# Side-chain and backbone requirements for a minibinder against a Deinococcus insulinase family protein

The surface that the binder covers on its target, an insulinase family protein from Deinococcus, consists mainly of β-strands and their adjoining loops. The target sequence may represent one domain of the protein. The starting design is a 70-residue minibinder that meets it with two helices, a short strand and connecting loops.

Target sequence: MSYNAAAWPTVPYTHADSPALLVLSRLLRAEYLLPELREKGGAYSGAASFEPRTGLFAMSSYRDPHLARTFGVFREARAFLAGVHEERTLTEAILSASKLLDPLTSPDTAGQLRVFSDHAGYTPEVQAAYKARLLAVTLDDLRRVAETWLTPERAAYGVVTGRDPNGQDGVAELGLRFEVAEV

Starting binder sequence: MRRRRDDLEELLDRAEEAAEELIEELQEEGAKQVPFYVNDGGGDSDSPYSTRELKVMVLAVIAYQYKEFR

Predicted starting complex, target first:
């Protein structure tokens, strides 16, 4: 069993791309990562998250029998988005993301960092503008921010496993070499 | 675009703590030496995070997900 993650530095809530990144995290979780990792790959779960305060975008898998397959899935999110055309899919992701902005209805979920509504720069006016931009996100916005920010070269990768990740089939072909981390 | 340095440092401190808790919990589940493995992506000079910060953040993603589903 393995616990896998990829994390990308992106942009914080003050950046114009932030609302699209939040929506993207919800769409990828529901439409891509759960189907590919849990349903097809046999992981207990998969997640994507975006933290607007830090700009950290992440993808992860929980109790996953795979390493290289899963990192391939993380890397192919941009290709998956090219095939997403249904407005219903976008609408569901926007609604999911908007719930994260409401502290009364925003649950803590797997791999997800909570949006704080009461810190210095996140005034009611900024919150309202952010939500308005989030509700206006398009599929083209999602493709654009994914191509801009979620490249394989920008990611850091993590694995917790009882196996040697460097010895697993396909890992070297992805250009990945892992070292033990001091925490 | 500017992030608050205090908020970032606080997040990193909590992320390190969560990663240590995951290691301890996996050891209690009979995984006596379950190391964390990282690949830092070879460095992207446009990143707002150092290589060390990225390593901690990716491990924290795993740790937070583990806590949610255990």
């Amino acid at each position: 069993m393995s616990y896998n993650a990829a994390a990308w530095p992106t942009v914080p809530y003050t950046h114009a791309d932030s609302p699209a990144l939040l929506v993207l995290s919800r769409l990828l979780r529901a439409e891509y990562l759960l189907p590919e990792l849990r349903e097809k790959g046999g992981a207990y779960s998969g997640a994507a998250s975006f933290e607007p305060r830090t700009g950290l975008f992440a993808m992860s898998s929980y109790r996953d029998p795979h390493l290289a397959r899963t990192f391939g899935v993380f890397r192919e999110a941009r290709a998956f988005l090219a095939g997403v055309h249904e407005e219903r899919t976008l609408t569901e992701a926007i609604l999911s993301a908007s719930k994260l902005l409401d502290p009364l209805t925003s649950p803590d979920t797997a791999g997800q960092l909570r949006v704080f509504s009461d810190h210095a720069g996140y005034t009611p006016e900024v919150q309202a503008a952010y939500k308005a931009r989030l509700l206006a996100v398009t599929l083209d916005d999602l493709r654009r921010v994914a191509e801009t920010w979620l490249t394989p070269e920008r990611a850091a990768y993590g694995v917790v496993t009882g196996r040697d990740p460097n010895g697993q089939d396909g890992v070297a072909e992805l250009g990945l070499r892992f070292e033990v981390a001091e925490v | 675009m500017r992030r608050r340095r205090d908020d970032l440092e606080e997040l990193l401190d909590r992320a390190e703590e969560a990663a240590e808790e995951l290691i301890e919990e996996l050891q209690e589940e009979g995984a006596k030496q379950v190391p964390f493995y990282v690949n830092d992506g070879g460095g992207d000079s446009d990143s707002p995070y150092s290589t060390r910060e990225l390593k901690v953040m990716v491990l924290a993603v795993i740790a937070y997900q583990y806590k949610e589903f255990r």

All structures and effects on binding described here are computed, and none is measured by experiment. Each step applies its changes to the best design so far, called the incumbent. Changes always refer to binder residues.

## Step 1. M1F+Y49I

M1F+Y49I merits a look because it is predicted to impair binding. In the incumbent, binder Y49 rests against target P9 and hydrogen-bonds to the backbone of target T54, while binder M1 has no stable contact. Isoleucine cannot form that side-chain bond, a plausible cause, although the variant cannot be placed reliably on the target. The starting design stays.

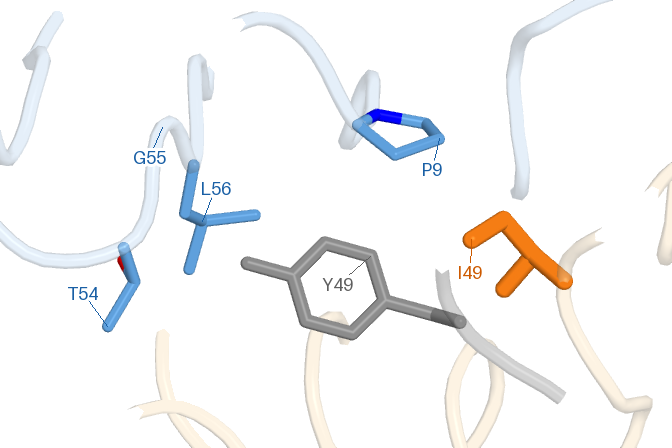
Y49I is shown near target P9, T54 and L56, with the old side chain gray, the new one orange and target residues blue. Here and below, any dashes link polar atoms that lie close in one sampled model; the text counts only contacts that most of the models share.

## Step 2. S47A+Y49H+M57L

According to the prediction, the S47A+Y49H+M57L variant binds far worse than the incumbent, and it is discarded. Binder S47 and Y49 originally touch target P9, and binder M57 lies against target L56. Disturbing these contacts together may be costly, but the variant's position is too uncertain to confirm this.

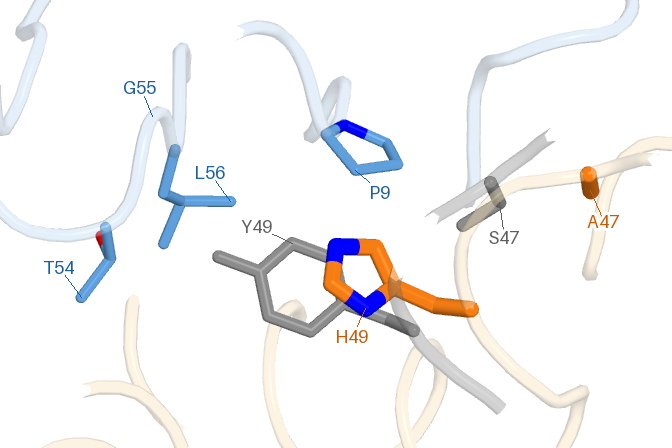
Y49H and S47A are shown near target P9, T54 and L56.

## Step 3. D7E+V38I+S47T+V58N

The predicted effect of D7E+V38I+S47T+V58N on binding is a reduction, so the incumbent stands. No dependable bound structure emerges. One suspect is V58N, which puts a polar amide where valine lies against target A156, Y157 and G158. Burying an amide without hydrogen-bond partners is generally unfavorable.

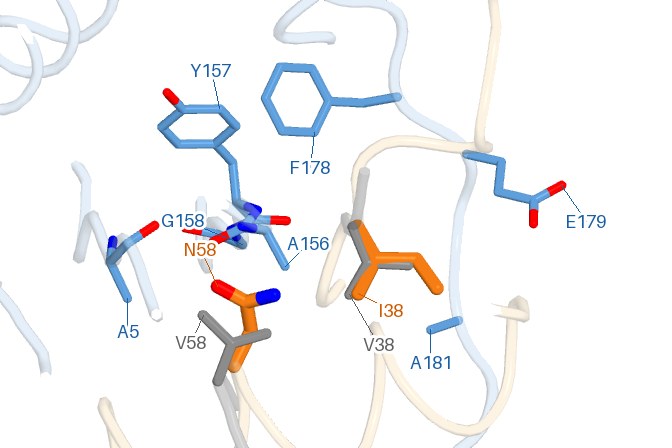
V38I and V58N are shown with target A156, Y157, G158 and E179.

## Step 4. Y37F+D46L+M57W+R70L

Predicted affinity after Y37F+D46L+M57W+R70L is sharply reduced, and the set is dropped. Binder D46 and R70 only graze the target, whereas Y37 pairs its backbone with target V159. Phenylalanine could preserve that pairing, while tryptophan at binder position 57 might crowd target L56. Without a reliable model of the complex, this remains conjecture.

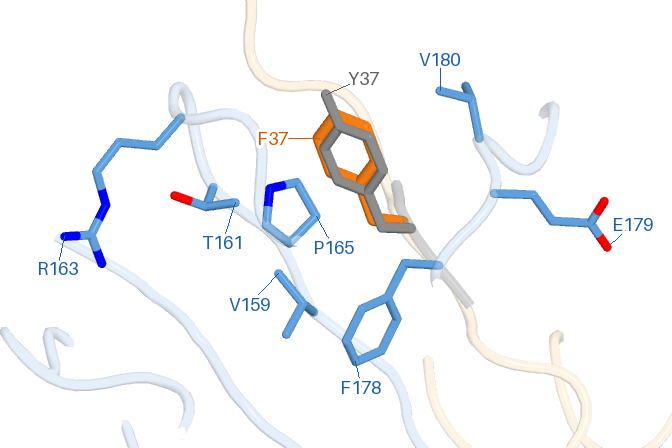
Y37F is shown among target V159, T161, P165, F178 and V180.

## Step 5. V38L+N39V+K55S+Y66V

V38L+N39V+K55S+Y66V yields a binder expected to be on par with the incumbent, which is retained. Binder positions 38 and 39 keep their backbone hydrogen bonds, and V66 still reaches target Y3 and Y62. The salt bridge from binder K55 to target E179 disappears, so it is either dispensable or offset by new packing along the binder strand.

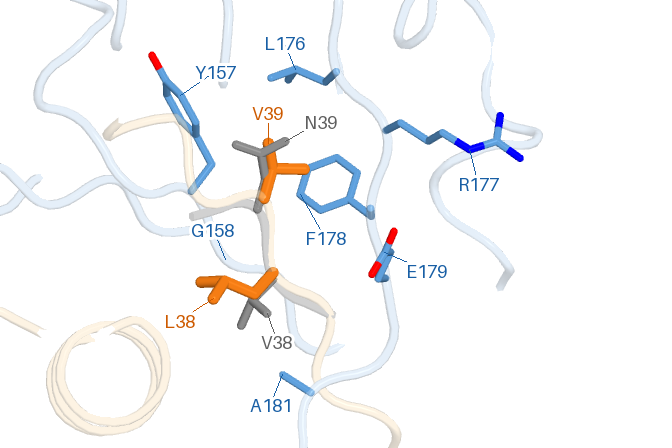
N39V and V38L are shown beside target Y157 and L176 through E179.

## Step 6. P35G+V38I

P35G+V38I merits a look because it is predicted to improve binding greatly. Proline has no backbone NH to donate, and binder P35 only brushes the target. G35 instead forms a backbone hydrogen bond with target V159, previously the partner of binder Y37, which suggests that the strand slides into a new register.

In the shifted arrangement, binder K32 pairs with target V183, binder L26 meets target V160 and V183, and binder I38 trades pairing with target E179 for packing against target A156. Removing proline is the likelier cause, though it is not isolated. Both changes are carried forward.

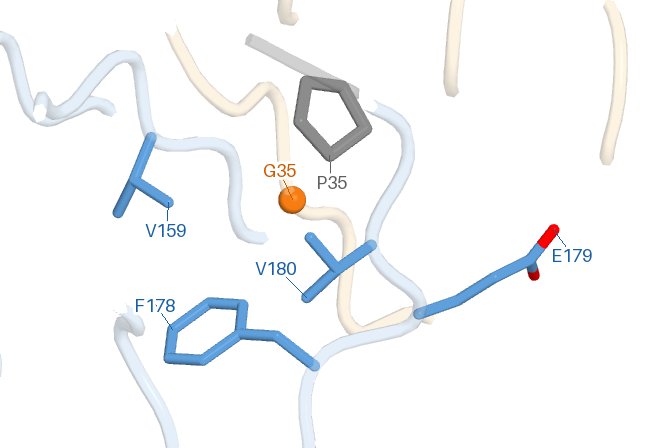
P35G is shown near target V159, E179 and V180, with the old binder laid onto the new pose.

## Step 7. D7Y+Q65Y+F69W

In the prediction, the D7Y+Q65Y+F69W variant binds worse than the incumbent, and it is set aside. Binder Y7 gains packing with target R53 and F116, and binder W69 preserves the contacts of phenylalanine. Binder Y65, however, touches target A47 while giving up glutamine's hydrogen bond to target S60 and contact with Y62. The ring may be too bulky for this site.

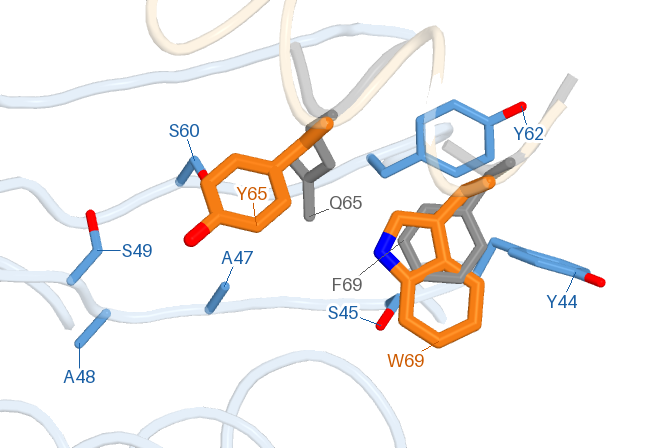
Q65Y and F69W are shown with target Y44, S45, A47, S60 and Y62.

## Step 8. A31L+K32T+V58L+Q65L

The computed effect of A31L+K32T+V58L+Q65L on binding, judged against the incumbent, is an improvement. Binder L31 reaches target Y3 and T161, and binder T32 pairs with target T161 as well as V183. Binder L58 adds target A6 and A156 to the surface valine covered. Binder L65 loses the hydrogen bond to target S60 but spreads across target G46, A47 and S60 through Y62.

Leucine seems to suit these patches, where small target residues leave room for it, though no single change can be credited. All four enter the incumbent.

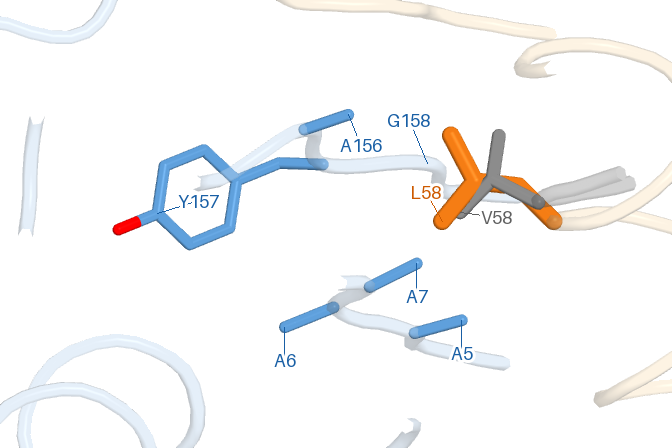
V58L is shown against target A5 through A7 and A156 through G158.

## Step 9. G35K+L54Y

G35K+L54Y yields a binder expected to be far looser than the incumbent, and it is rejected. Binder K35 pairs with target T161 in place of V159, and binder F36 returns to its starting partner, target A181. Binder Y54 keeps contact with target P9 and adds A156, so the displaced strand is the more plausible cause.

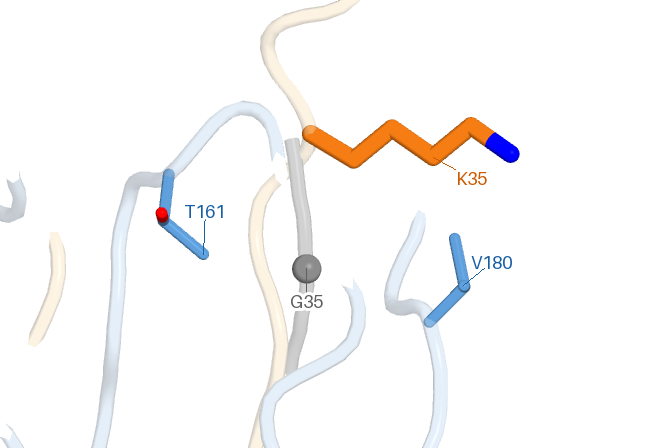
G35K is shown near target T161 and V180, with the old binder laid onto the new pose.

## Step 10. D7E+Q27K+F69N

D7E+Q27K+F69N yields a binder expected to be tighter than the incumbent, which it replaces. Binder position 7 moves from target H119 to R53, whose positive charge may suit glutamate, although no salt bridge appears. Binder N69 hydrogen-bonds to target S45 while staying against Y62, and binder K27 keeps glutamine's contacts with target V183. The individual contributions cannot be separated.

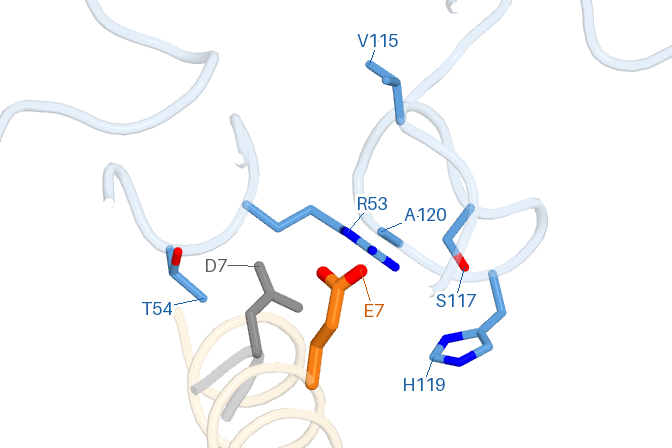
D7E is shown near target R53, T54 and H119.

## Step 11. L11Q+K27M+V34M+Y64Q

L11Q+K27M+V34M+Y64Q deserves attention because it is predicted to weaken binding. Every changed position loses something: binder 11 its packing with target R53, binder 27 its hydrogen bond to target V183, binder 34 its packing with target V160, and binder 64 its contact with target Q112. These losses may add up, and the incumbent stays.

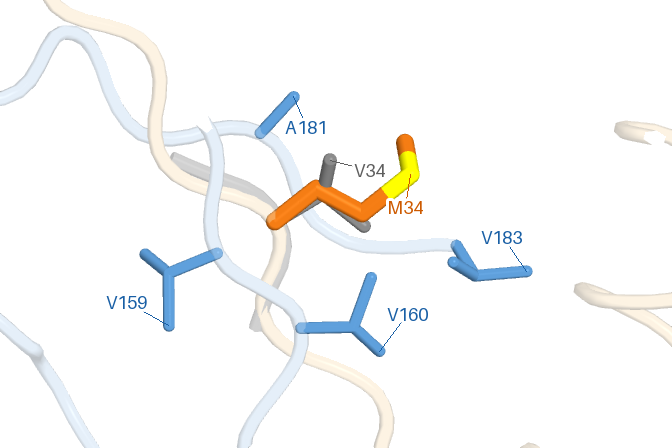
V34M is shown with target V160, A181 and V183.

## Step 12. L8V+Q33K+S47T+Y64E

According to the prediction, the L8V+Q33K+S47T+Y64E variant binds about as well as the incumbent, and it is not adopted. Binder K33 gains a salt bridge with target E182. Meanwhile the shorter binder V8 withdraws from target T54, and binder E64 lacks tyrosine's contact with target Q112. Gains and losses may cancel, or each may be small.

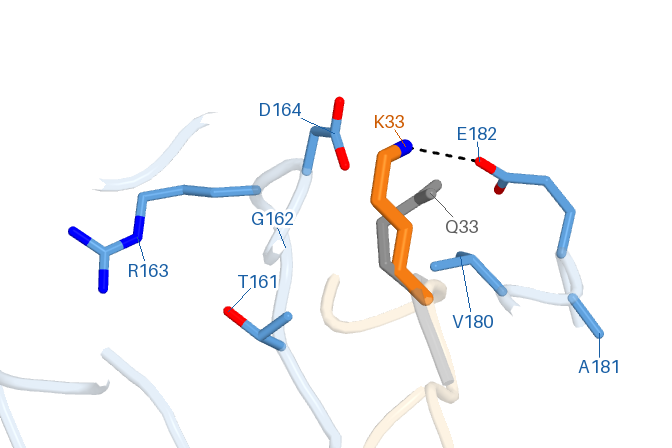
Q33K is shown among target T161, R163, D164 and E182.

## Step 13. Q33K+Y37E+Y64D

The modelled effect of Q33K+Y37E+Y64D on binding is neutral, leaving the incumbent in place. The salt bridge to target E182 again appears, and the contact with target Q112 again goes. Binder E37 preserves both tyrosine's backbone bond to target Y157 and its packing against target L176 through F178, suggesting that the ring is unnecessary.

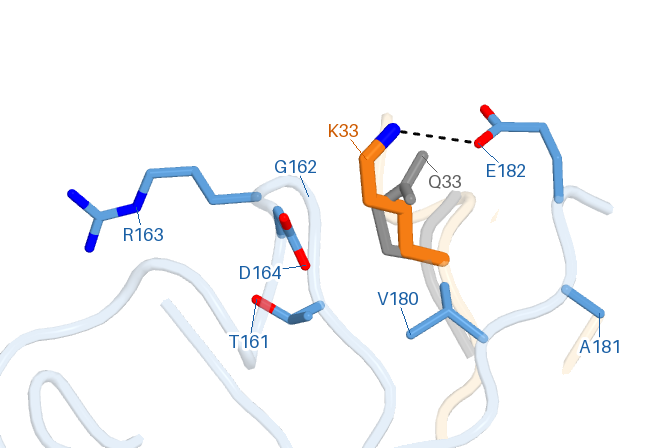
Q33K is shown with target T161 through D164, V180 and E182.

## Step 14. L31N+F36V+Y37M+M57E

Computed affinity after L31N+F36V+Y37M+M57E is greatly reduced, and the changes are dropped. The altered residues keep their partners, so their contacts alone do not explain the result. Placing binder E57 against nonpolar target L56, or binder N31 against target Y3, may carry a desolvation cost. Elsewhere, binder R4 and E7 lose hold of target R53.

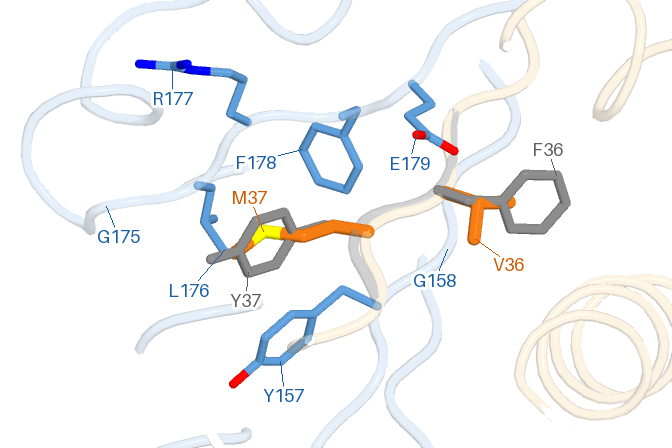
Y37M and F36V are shown beside target Y157 and L176 through E179.

## Step 15. L11F+E29A+G35P+L65P

L11F+E29A+G35P+L65P gives a binder predicted to be much looser than the incumbent, which is kept. With proline restored, binder position 35 loses its backbone bond to target V159, and the binder shifts so that its F36 again pairs with target A181. Binder P65 surrenders nearly all of leucine's packing and may distort the second helix. Either proline could account for much of the loss.

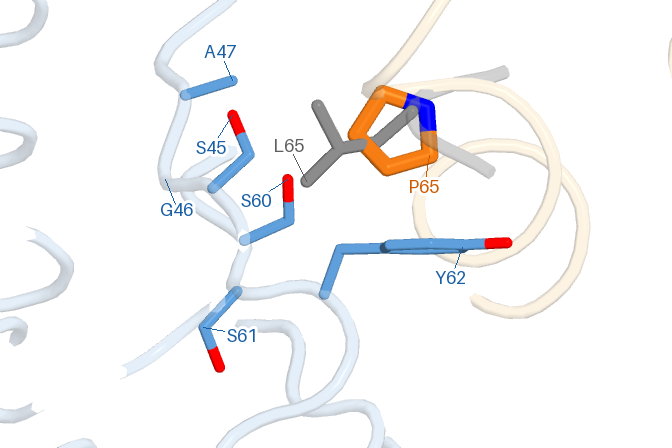
L65P is shown against target G46, A47 and S60 through Y62.

## Step 16. A15Y+Y37E

A15Y+Y37E deserves attention because it leaves predicted binding about where it was. Binder Y15 only skims target E51 and T54, while binder E37 once more retains tyrosine's contacts. This supports the view that position 37 depends more on its backbone than on an aromatic side chain. The incumbent is unchanged.

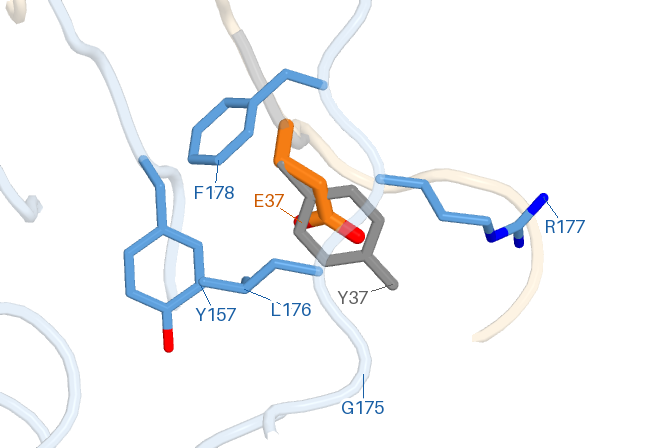
Y37E is shown with target Y157, L176, R177 and F178.

## Step 17. E29L+G35S+Y37H+I62P

In the prediction, the E29L+G35S+Y37H+I62P variant binds far worse than the incumbent, and it is discarded. Binder S35 and H37 retain their backbone bonds to target V159 and Y157, so the strand register appears intact. Suspicion falls on binder P62, which loses isoleucine's packing with target N4 and A5 and probably disrupts the second helix.

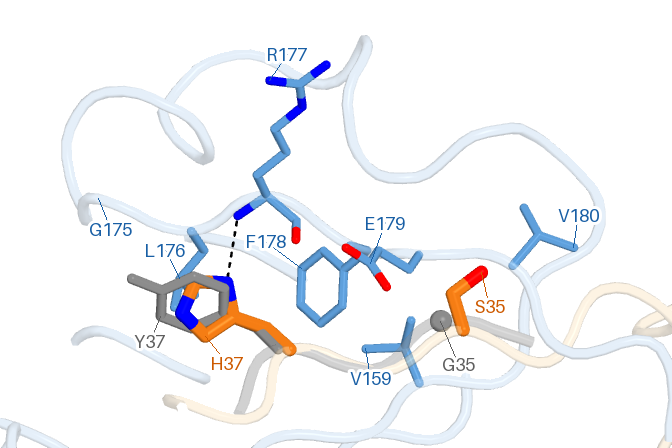
Y37H and G35S are shown near target V159, L176, R177 and F178.

## Step 18. I23L+R70Q

The predicted effect of I23L+R70Q on binding, judged against the incumbent, is neutral. Binder position 23 exchanges target V183 for V160. Binder Q70 gains a hydrogen bond to target Y62 as binder N69 loses its bond to target S45. These look like even trades, and neither change is kept.

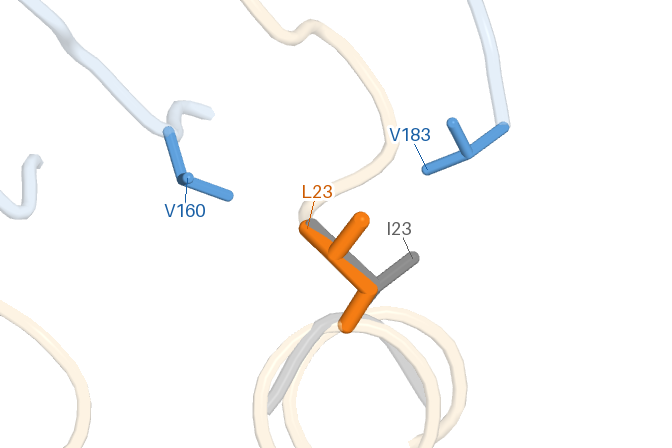
I23L is shown with target V160 and V183.

## The resulting design and what the target favors

The best design is the incumbent from step 10, which carries D7E+Q27K+A31L+K32T+P35G+V38I+V58L+Q65L+F69N. It is predicted to bind far better than the starting design, and its interface is modelled with confidence.

Final binder sequence: MRRRRDELEELLDRAEEAAEELIEELKEEGLTQVGFYINDGGGDSDSPYSTRELKVMLLAVIAYLYKENR

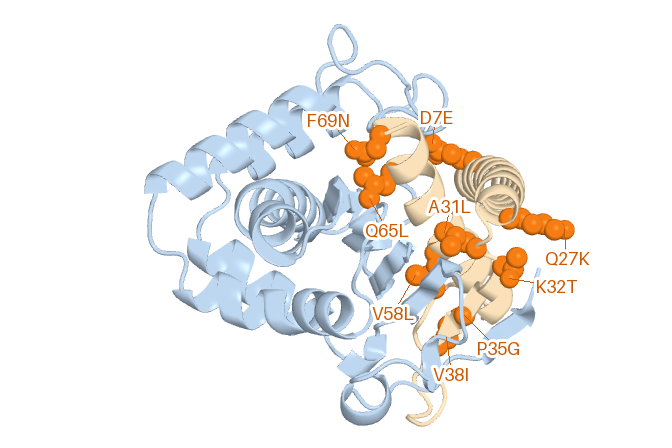
The final complex is shown with the target pale blue, the binder pale orange and side chains that differ from the start as orange spheres.

The predictions favor a binder strand, positions 32 to 37, whose backbone pairs with target Y157, V159 and T161 on one side and target E179, A181 and V183 on the other. Glycine at binder position 35 supports this register. Serine also preserves it, though only seen in a losing variant, while proline and lysine accompany a shift and much weaker predicted binding. Binder position 37 tolerates either tyrosine or glutamate.

They also favor medium-sized aliphatic side chains over the target's strands. Binder L58 covers the region around target A5 and G158, binder I62 covers target Y3 through A5, and binder L65 lies across target A47 and S60. Binder L26, L31 and V34 extend this nonpolar packing to target Y3 and V160. Polar residues fit at the margins, with binder E7 at target R53, binder K27 at target V183 and binder N69 at target S45.

The predictions argue against proline in the strand or second helix, tyrosine at binder position 65, and polar replacements at binder positions 57 and 58. Every variant that replaces binder Y49 or M57 also fares worse. Because all changes are tested in combination, these preferences for individual positions remain inferences.